# Tuning a nanobody against ATP synthase subunit delta

An aspartate on one of the target's helices stood out at this site, offering a negative charge right beside a pair of greasy leucines. The target was ATP synthase subunit delta from a Planctomycetota bacterium, and the binder was a 120-residue nanobody. Every structure and outcome here reflects a computer model's view of the interface, with nothing measured in a lab.

Target sequence: MLIEKIPALYGRALLEAADDAGVLDEVAEEVAFFGDLLAEDADLVLFVESPRIESSRKSDVFERTLRGKGTDIFVNFLLLLVDKGREGELRAVLEAFGTLHDEHIGLVRVEVVSSRSFKAENVENLSAAISASLGKEVVVNNKVDPEMLGGIIVRYEGMVADGSLKTALKELRSEMLSLKFESELVHEN

Starting nanobody: EVQLVESGGGLVQAGGSLRLSCAASGFTISDYFMYWYRQAPGKEREWVAAILTNGNTSYADSVKGRFTISRDNSKNTVYLQMNSLKPEDTAVYYCNVVRPVGVGLGPQYWGQGTQVTVSS

Computed backbone of the complex, before any changes:
Amino acid sequence: MLIEKIPALYGRALLEAADDAGVLDEVAEEVAFFGDLLAEDADLVLFVESPRIESSRKSDVFERTLRGKGTDIFVNFLLLLVDKGREGELRAVLEAFGTLHDEHIGLVRVEVVSSRSFKAENVENLSAAISASLGKEVVVNNKVDPEMLGGIIVRYEGMVADGSLKTALKELRSEMLSLKFESELVHEN
Amino acid sequence: EVQLVESGGGLVQAGGSLRLSCAASGFTISDYFMYWYRQAPGKEREWVAAILTNGNTSYADSVKGRFTISRDNSKNTVYLQMNSLKPEDTAVYYCNVVRPVGVGLGPQYWGQGTQVTVSS
Repeated sequence: MLIEKIPALYGRALLEAADDAGVLDEVAEEVAFFGDLLAEDADLVLFVESPRIESSRKSDVFERTLRGKGTDIFVNFLLLLVDKGREGELRAVLEAFGTLHDEHIGLVRVEVVSSRSFKAENVENLSAAISASLGKEVVVNNKVDPEMLGGIIVRYEGMVADGSLKTALKELRSEMLSLKFESELVHEN
Repeated sequence: EVQLVESGGGLVQAGGSLRLSCAASGFTISDYFMYWYRQAPGKEREWVAAILTNGNTSYADSVKGRFTISRDNSKNTVYLQMNSLKPEDTAVYYCNVVRPVGVGLGPQYWGQGTQVTVSS
């Protein structure tokens, strides 16, 4: 049985409405911006997602502050969530949209977790190598976990796993570890 | 066919009142977001008021306290009561609706507009 979770249903509906209206790129930028705003502002999250704030206040603020500045598709979507009592799931909905949008445009996101930050050149080379292997646009984010004992962890999101991707990432992981080790030894002087 | 027909515009002196109507056909308005917009000559169209499916209303700062949006589901009509009109309110007023479909939004529909002219 194929049952999508509520955030994914709303995220897909937003993507389809934005694509049909020819404003998908603009809506994607608005989703990313609003998601970042929510990640940085706990008071905003409380305002939007708390059931204790009246829906009329939420919709009034959205209309007054965003109407005419954001796409009508995005503003109307926020109002739809409030109208359906789903504004408490806003962050999950925006995240689901982001994943669906990545899939829609063929973007692969890869997270590389390491004990030390990689040089920007090495991150770019990794992105290019994975992109060439998959025939897709790739974004690599390096996340540092100083408590790691060594090595790297490679994670990929928003993508259906397949054997060729797993193999490419394993080979790339090996190449990154070898390159980093060589770079450190060569440049010890 | 979905249609929206605005009416009730006209010429009125500053300080006067008008009531705009937007009659809908081809659908039932009770579960739709309903909006009024206006466009003055040489300016971009701007939002004026909204009434959502749950009855929540919102107004642009420039009209808050003077304008009231309402609807009558039995007549399939949304209204804009405009009081204390100012020359700055002179514009073509448009009705706009968004049709919810399940968890998403359908296309927007616009009326043809009705002229409001406020003389000083």

Residues are numbered sequentially along each chain, without an antibody numbering scheme. The aspartate, Asp83, was hydrogen-bonded to the nanobody's CDR2 loop. CDR1 reached the target's Leu79, Leu80 and Arg67, CDR3 covered its Leu9, Tyr10, Asn76 and Leu80, and the framework met its Glu63, Arg64 and Arg67.

Each variant made one change to the parent, meaning the best design up to that point.

## Gly102→Ser

Gly102→Ser, in CDR3, was predicted to be harmful. The glycine had only grazed the target's Lys84, and the variant had no reliable pose. Glycine allows backbone shapes that other residues resist, and the loop may have needed one.

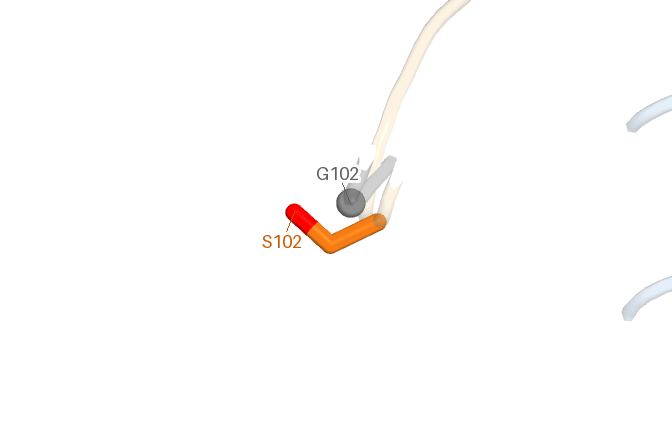
Gly102→Ser, with no target residue near enough to draw; close-ups show the old side chain in gray, the new in orange and target residues in blue. Only one of the repeated predictions is pictured each time, with dashes for its possible hydrogen bonds; the text follows the consensus of the predictions, so the two can differ.

## Asn56→Gln

In CDR2, Asn56→Gln was expected to reduce affinity sharply. Asparagine had hydrogen-bonded to the target's Ser55 and rested against Ser56, whereas glutamine yielded no trustworthy pose. The amide was still available, so the extra carbon probably put it out of register.

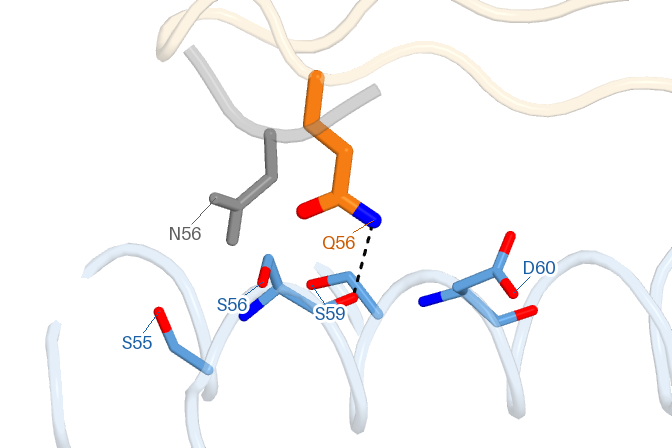
Asn56→Gln beside the target's Ser55, Ser56, Ser59 and Asp60.

## Asn54→Thr

Asn54→Thr, also in CDR2, was predicted to be harmless. A backbone hydrogen bond to the target's Asp83 gave way to a faint touch, suggesting that this bond contributed little. The parent stayed.

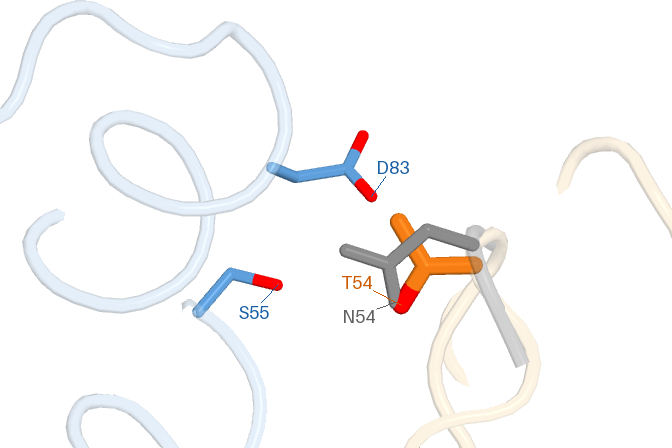
Asn54→Thr with the target's Ser55 and Asp83.

## Thr53→Ser

Next door, Thr53→Ser was expected to leave affinity about the same, and was not kept. Both residues carry a hydroxyl and both hydrogen-bonded to the target's Asp83, so threonine's methyl group appeared dispensable.

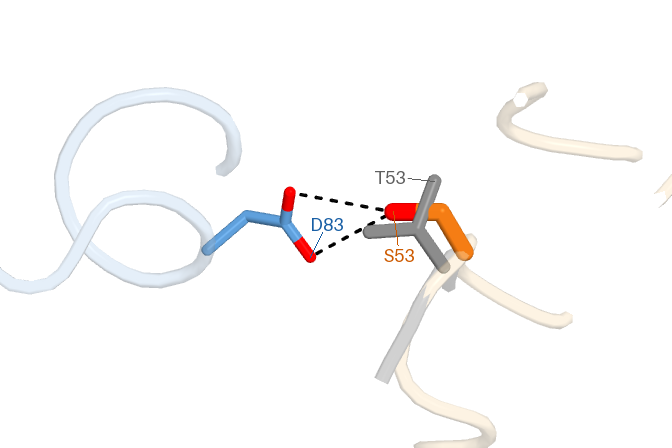
Thr53→Ser next to the target's Asp83.

## Pro100→Val

Pro100→Val, in CDR3, was predicted to boost binding, and the variant became the parent. Proline had made no consistent contact, while valine settled against the target's Leu80. A branched hydrocarbon suits a leucine surface, and removing proline's ring may also have relaxed the loop.

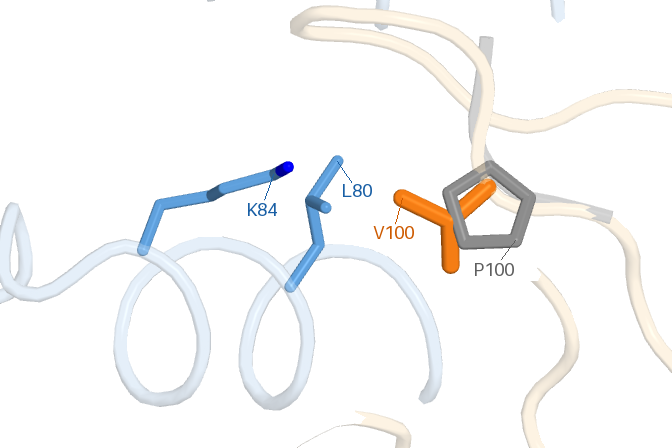
Pro100→Val near the target's Leu80 and Lys84.

## Gly102→Leu

The prediction for Gly102→Leu was diminished binding. Leucine merely brushed the target's Tyr10 and Lys84, and the nanobody's Val100 lost its hold on Leu80. With both polar and greasy replacements faring worse, CDR3 seemed to need glycine's flexibility or small size here.

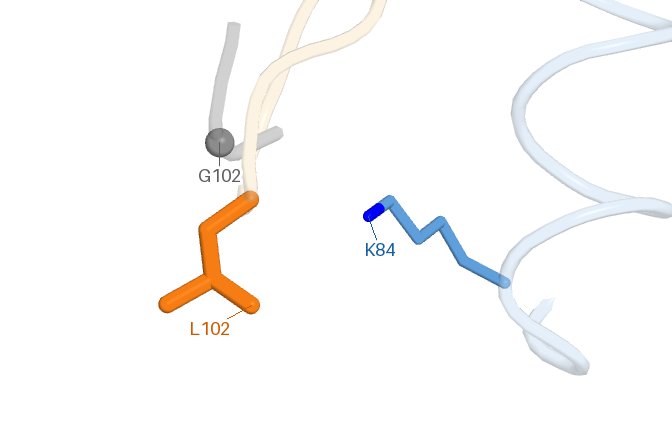
Gly102→Leu with the target's Lys84.

## Leu105→Val

Shortening a CDR3 side chain with Leu105→Val was expected to enhance affinity, and this change was carried forward. Valine kept leucine's contacts with the target's Asn76 and Leu80 but gave up Phe77. Elsewhere, the nanobody's Val98 came to rest on Asn76, and its Tyr35 traded a hydrogen bond to Asn76 for bonding and packing with Glu63. The smaller residue may have let the surrounding interface seat better.

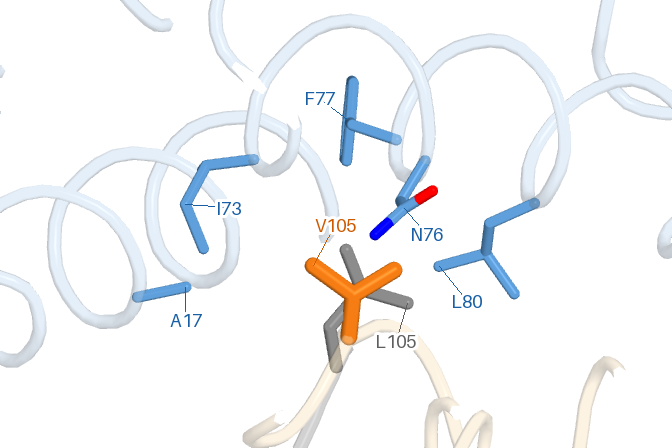
Leu105→Val among the target's Ala17, Ile73, Asn76, Phe77 and Leu80.

## Ser58→Ala

Ser58→Ala, in CDR2, was predicted to diminish binding. Alanine lay against the target's Asp60 and Glu63, just as serine had. The nanobody's Tyr35 lost its packing on Glu63 and regained the bond to Asn76, while its Lys64 formed a salt bridge with Asp60. Serine's hydroxyl may suit these acidic neighbors better, although it made no steady hydrogen bond in this parent.

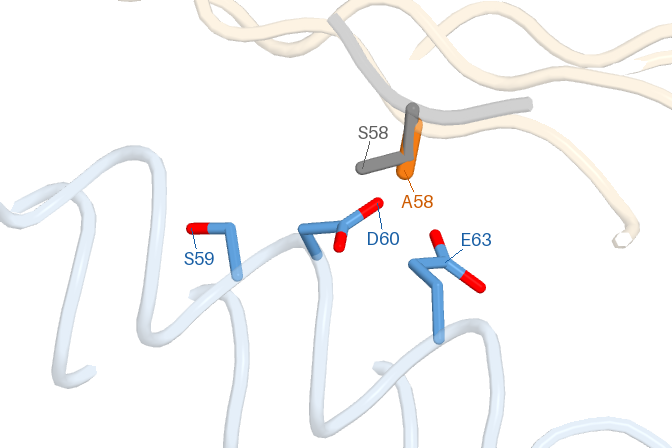
Ser58→Ala facing the target's Ser59, Asp60 and Glu63.

## Val100→Asn

Making CDR3 more polar with Val100→Asn was predicted to be harmful. Asparagine gained a hydrogen bond to the target's Asp83 but abandoned valine's contact with Leu80. Covering the leucine was apparently worth more than another polar link to the aspartate.

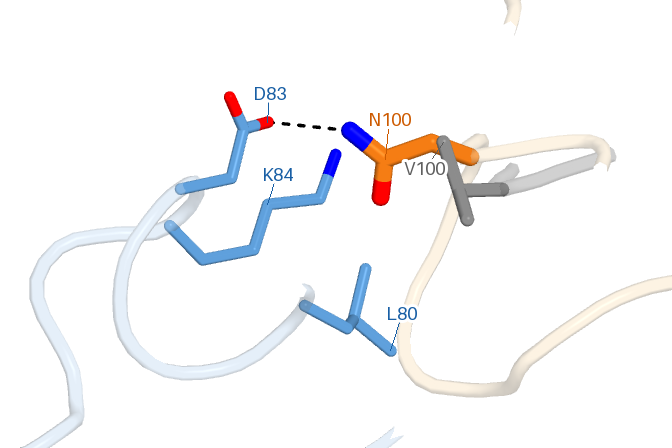
Val100→Asn with the target's Leu80, Asp83 and Lys84.

## Thr53→Asn

No real shift in affinity was expected from Thr53→Asn, so the parent stood. The hydrogen bond to the target's Asp83 now came through the backbone. The nanobody's Asn54 lost a bond to Asp83 while its Asn56 gained one to Ser59, a rearrangement within CDR2 that seemed to balance out.

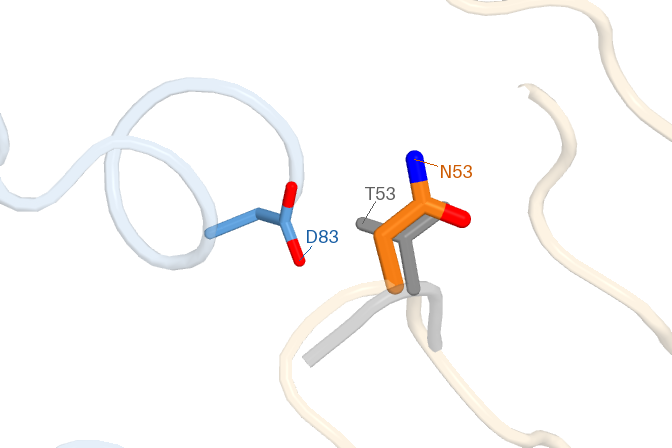
Thr53→Asn alongside the target's Asp83.

## Tyr35→Leu

In CDR1, Tyr35→Leu was predicted to be harmless, though it was not adopted. Tyrosine had packed against and hydrogen-bonded to the target's Glu63 and Arg67, which leucine scarcely reached. The contacts do not explain why that loss cost so little.

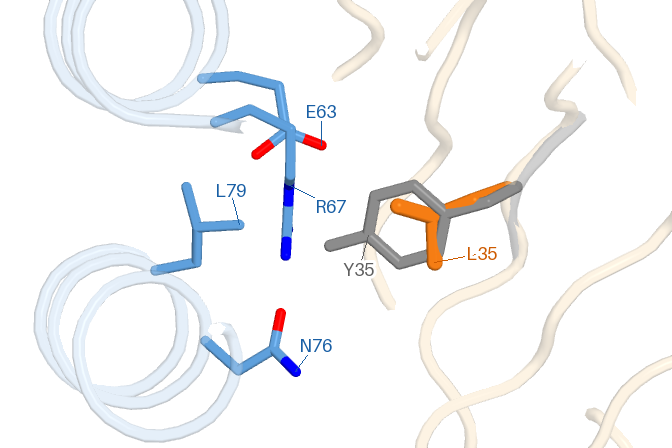
Tyr35→Leu near the target's Glu63, Arg67, Asn76 and Leu79.

## Ser58→Thr

Ser58→Thr was expected to reduce affinity. Threonine kept contact with the target's Asp60 and Glu63 and added Ser59, but the nanobody's Tyr35 left Glu63 for Asn76. A hydroxyl alone was evidently not enough. Taken with the alanine result, this suggested a spot that preferred something both polar and very small.

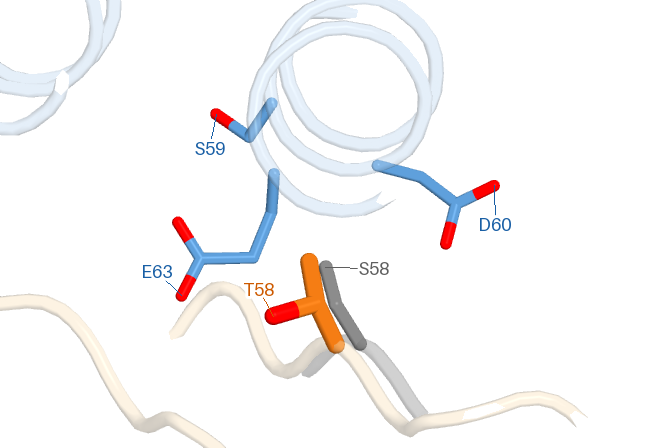
Ser58→Thr against the target's Ser59, Asp60 and Glu63.

## Gly104→Arg

Gly104→Arg, in CDR3, was predicted to make little difference to binding and was left behind. Glycine had skimmed the target's Ala13 and Leu80. Arginine stretched across Glu16 and Ala17 to form a salt bridge with Asp20, and the nanobody's Tyr35 regained its bond to Asn76. The cost of ordering a long side chain and shedding its water may have cancelled the gain.

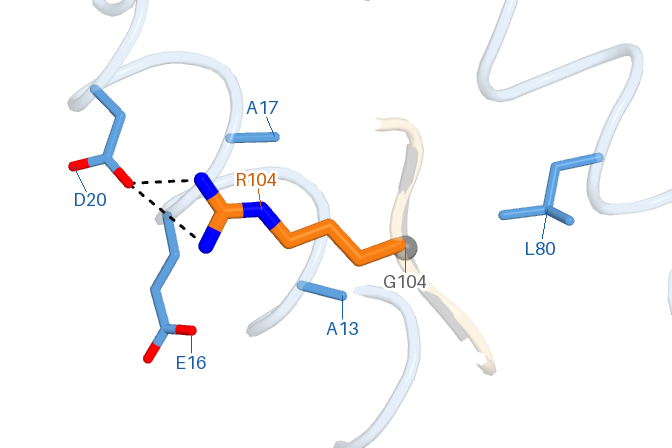
Gly104→Arg with the target's Ala13, Glu16, Ala17, Asp20 and Leu80.

## Asn56→Ala

Asn56→Ala was predicted to be very harmful. Alanine still touched the target's Ser56 but could not hydrogen-bond to Ser55, and the nanobody's Tyr35 again lost packing on Glu63 while bonding to Asn76. Together with the glutamine result, this pointed to a need for a polar group at asparagine's reach.

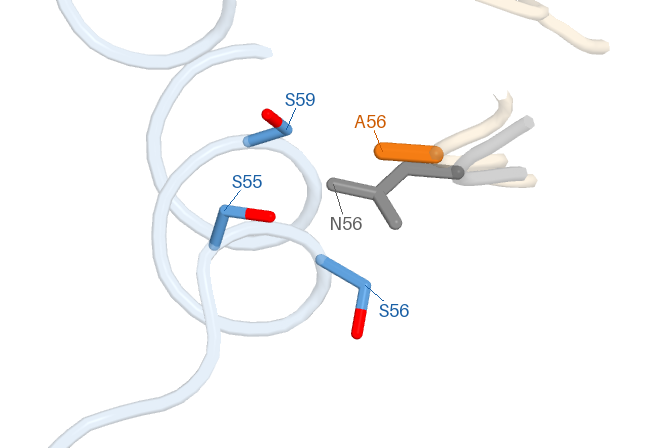
Asn56→Ala beside the target's Ser55, Ser56 and Ser59.

## Val101→Thr

Affinity was expected to hold steady with Val101→Thr, in CDR3, and the parent was retained. Valine had no lasting contact, and the similarly shaped threonine only glanced off the target's Leu80 and Lys84. A new backbone hydrogen bond from the nanobody's Gly102 to the target's Tyr10 brought no evident benefit.

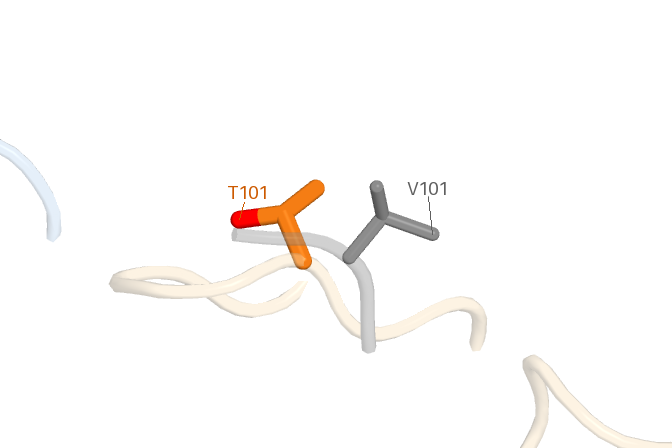
Val101→Thr, with no target residue close enough to be shown.

## Val100→Pro

Restoring the original residue with Val100→Pro was predicted to diminish binding greatly. This time proline did lie against the target's Leu80, as valine had, while the nanobody's Tyr35 lost packing on Glu63 and bonded to Asn76. Touching Leu80 was therefore not the whole story. Proline's rigid backbone may have held CDR3 in a less suitable shape.

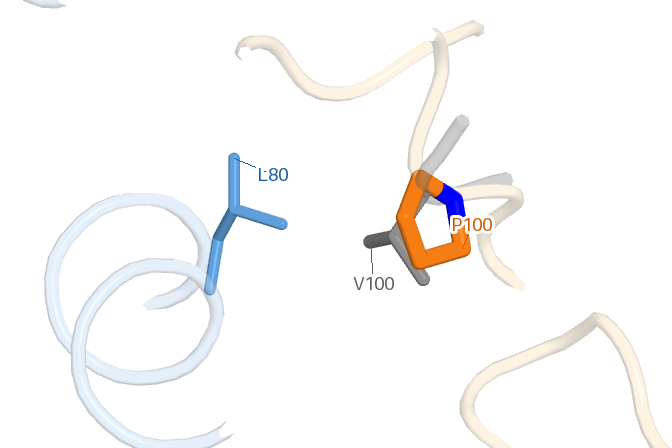
Val100→Pro next to the target's Leu80.

## Asn54→His

Asn54→His was expected to be neutral for affinity and was not taken up. Histidine stayed against the target's Asp83 but made neither the backbone nor the side-chain hydrogen bond of the parent's asparagine. As with threonine, those bonds seemed optional.

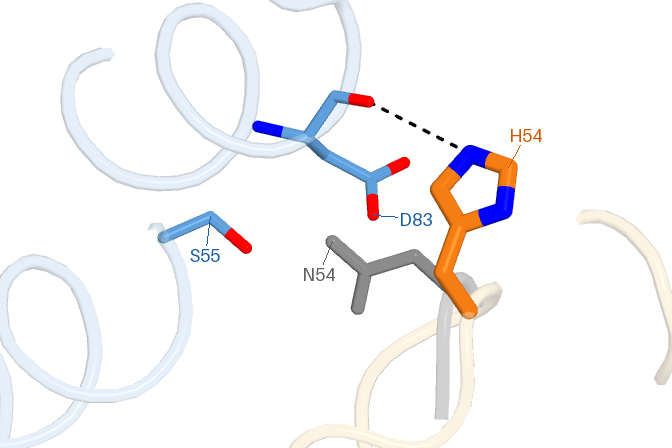
Asn54→His with the target's Ser55 and Asp83.

## The final design

The best design overall carried Pro100→Val and Leu105→Val, and was predicted to bind far better than the starting nanobody. Confidence in its modelled interface was moderate.

Final nanobody: EVQLVESGGGLVQAGGSLRLSCAASGFTISDYFMYWYRQAPGKEREWVAAILTNGNTSYADSVKGRFTISRDNSKNTVYLQMNSLKPEDTAVYYCNVVRVVGVGVGPQYWGQGTQVTVSS

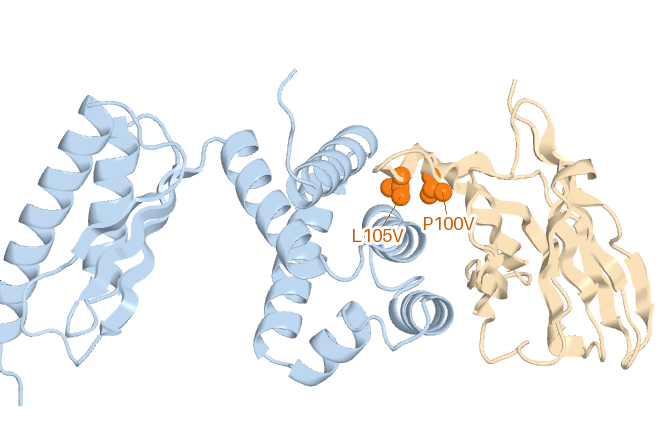
The final complex, with the target in pale blue, the nanobody in pale orange and the side chains that differ from the start as orange spheres.

## What this target wants

The predictions favored compact, greasy side chains around the target's Leu80, with valine at nanobody positions 100 and 105. In CDR2 they favored Asn56, reaching the target's Ser55, and a small polar Ser58 beside its Asp60 and Glu63. The nanobody's Phe33, Trp47, Leu52 and Val103 also supplied nonpolar packing, but they were never varied, so their importance remained untested.

Polar contacts with the target's Asp83 looked forgiving, since nanobody positions 53 and 54 accepted each substitute tried. Positions 35, 101 and 104 also tolerated change without a predicted gain.

The predictions argued against proline or asparagine at nanobody position 100, adding a side chain at Gly102, and resizing Asn56 or Ser58. On this surface, close fit and a suitable loop shape appeared to count for more than an extra hydrogen bond or salt bridge.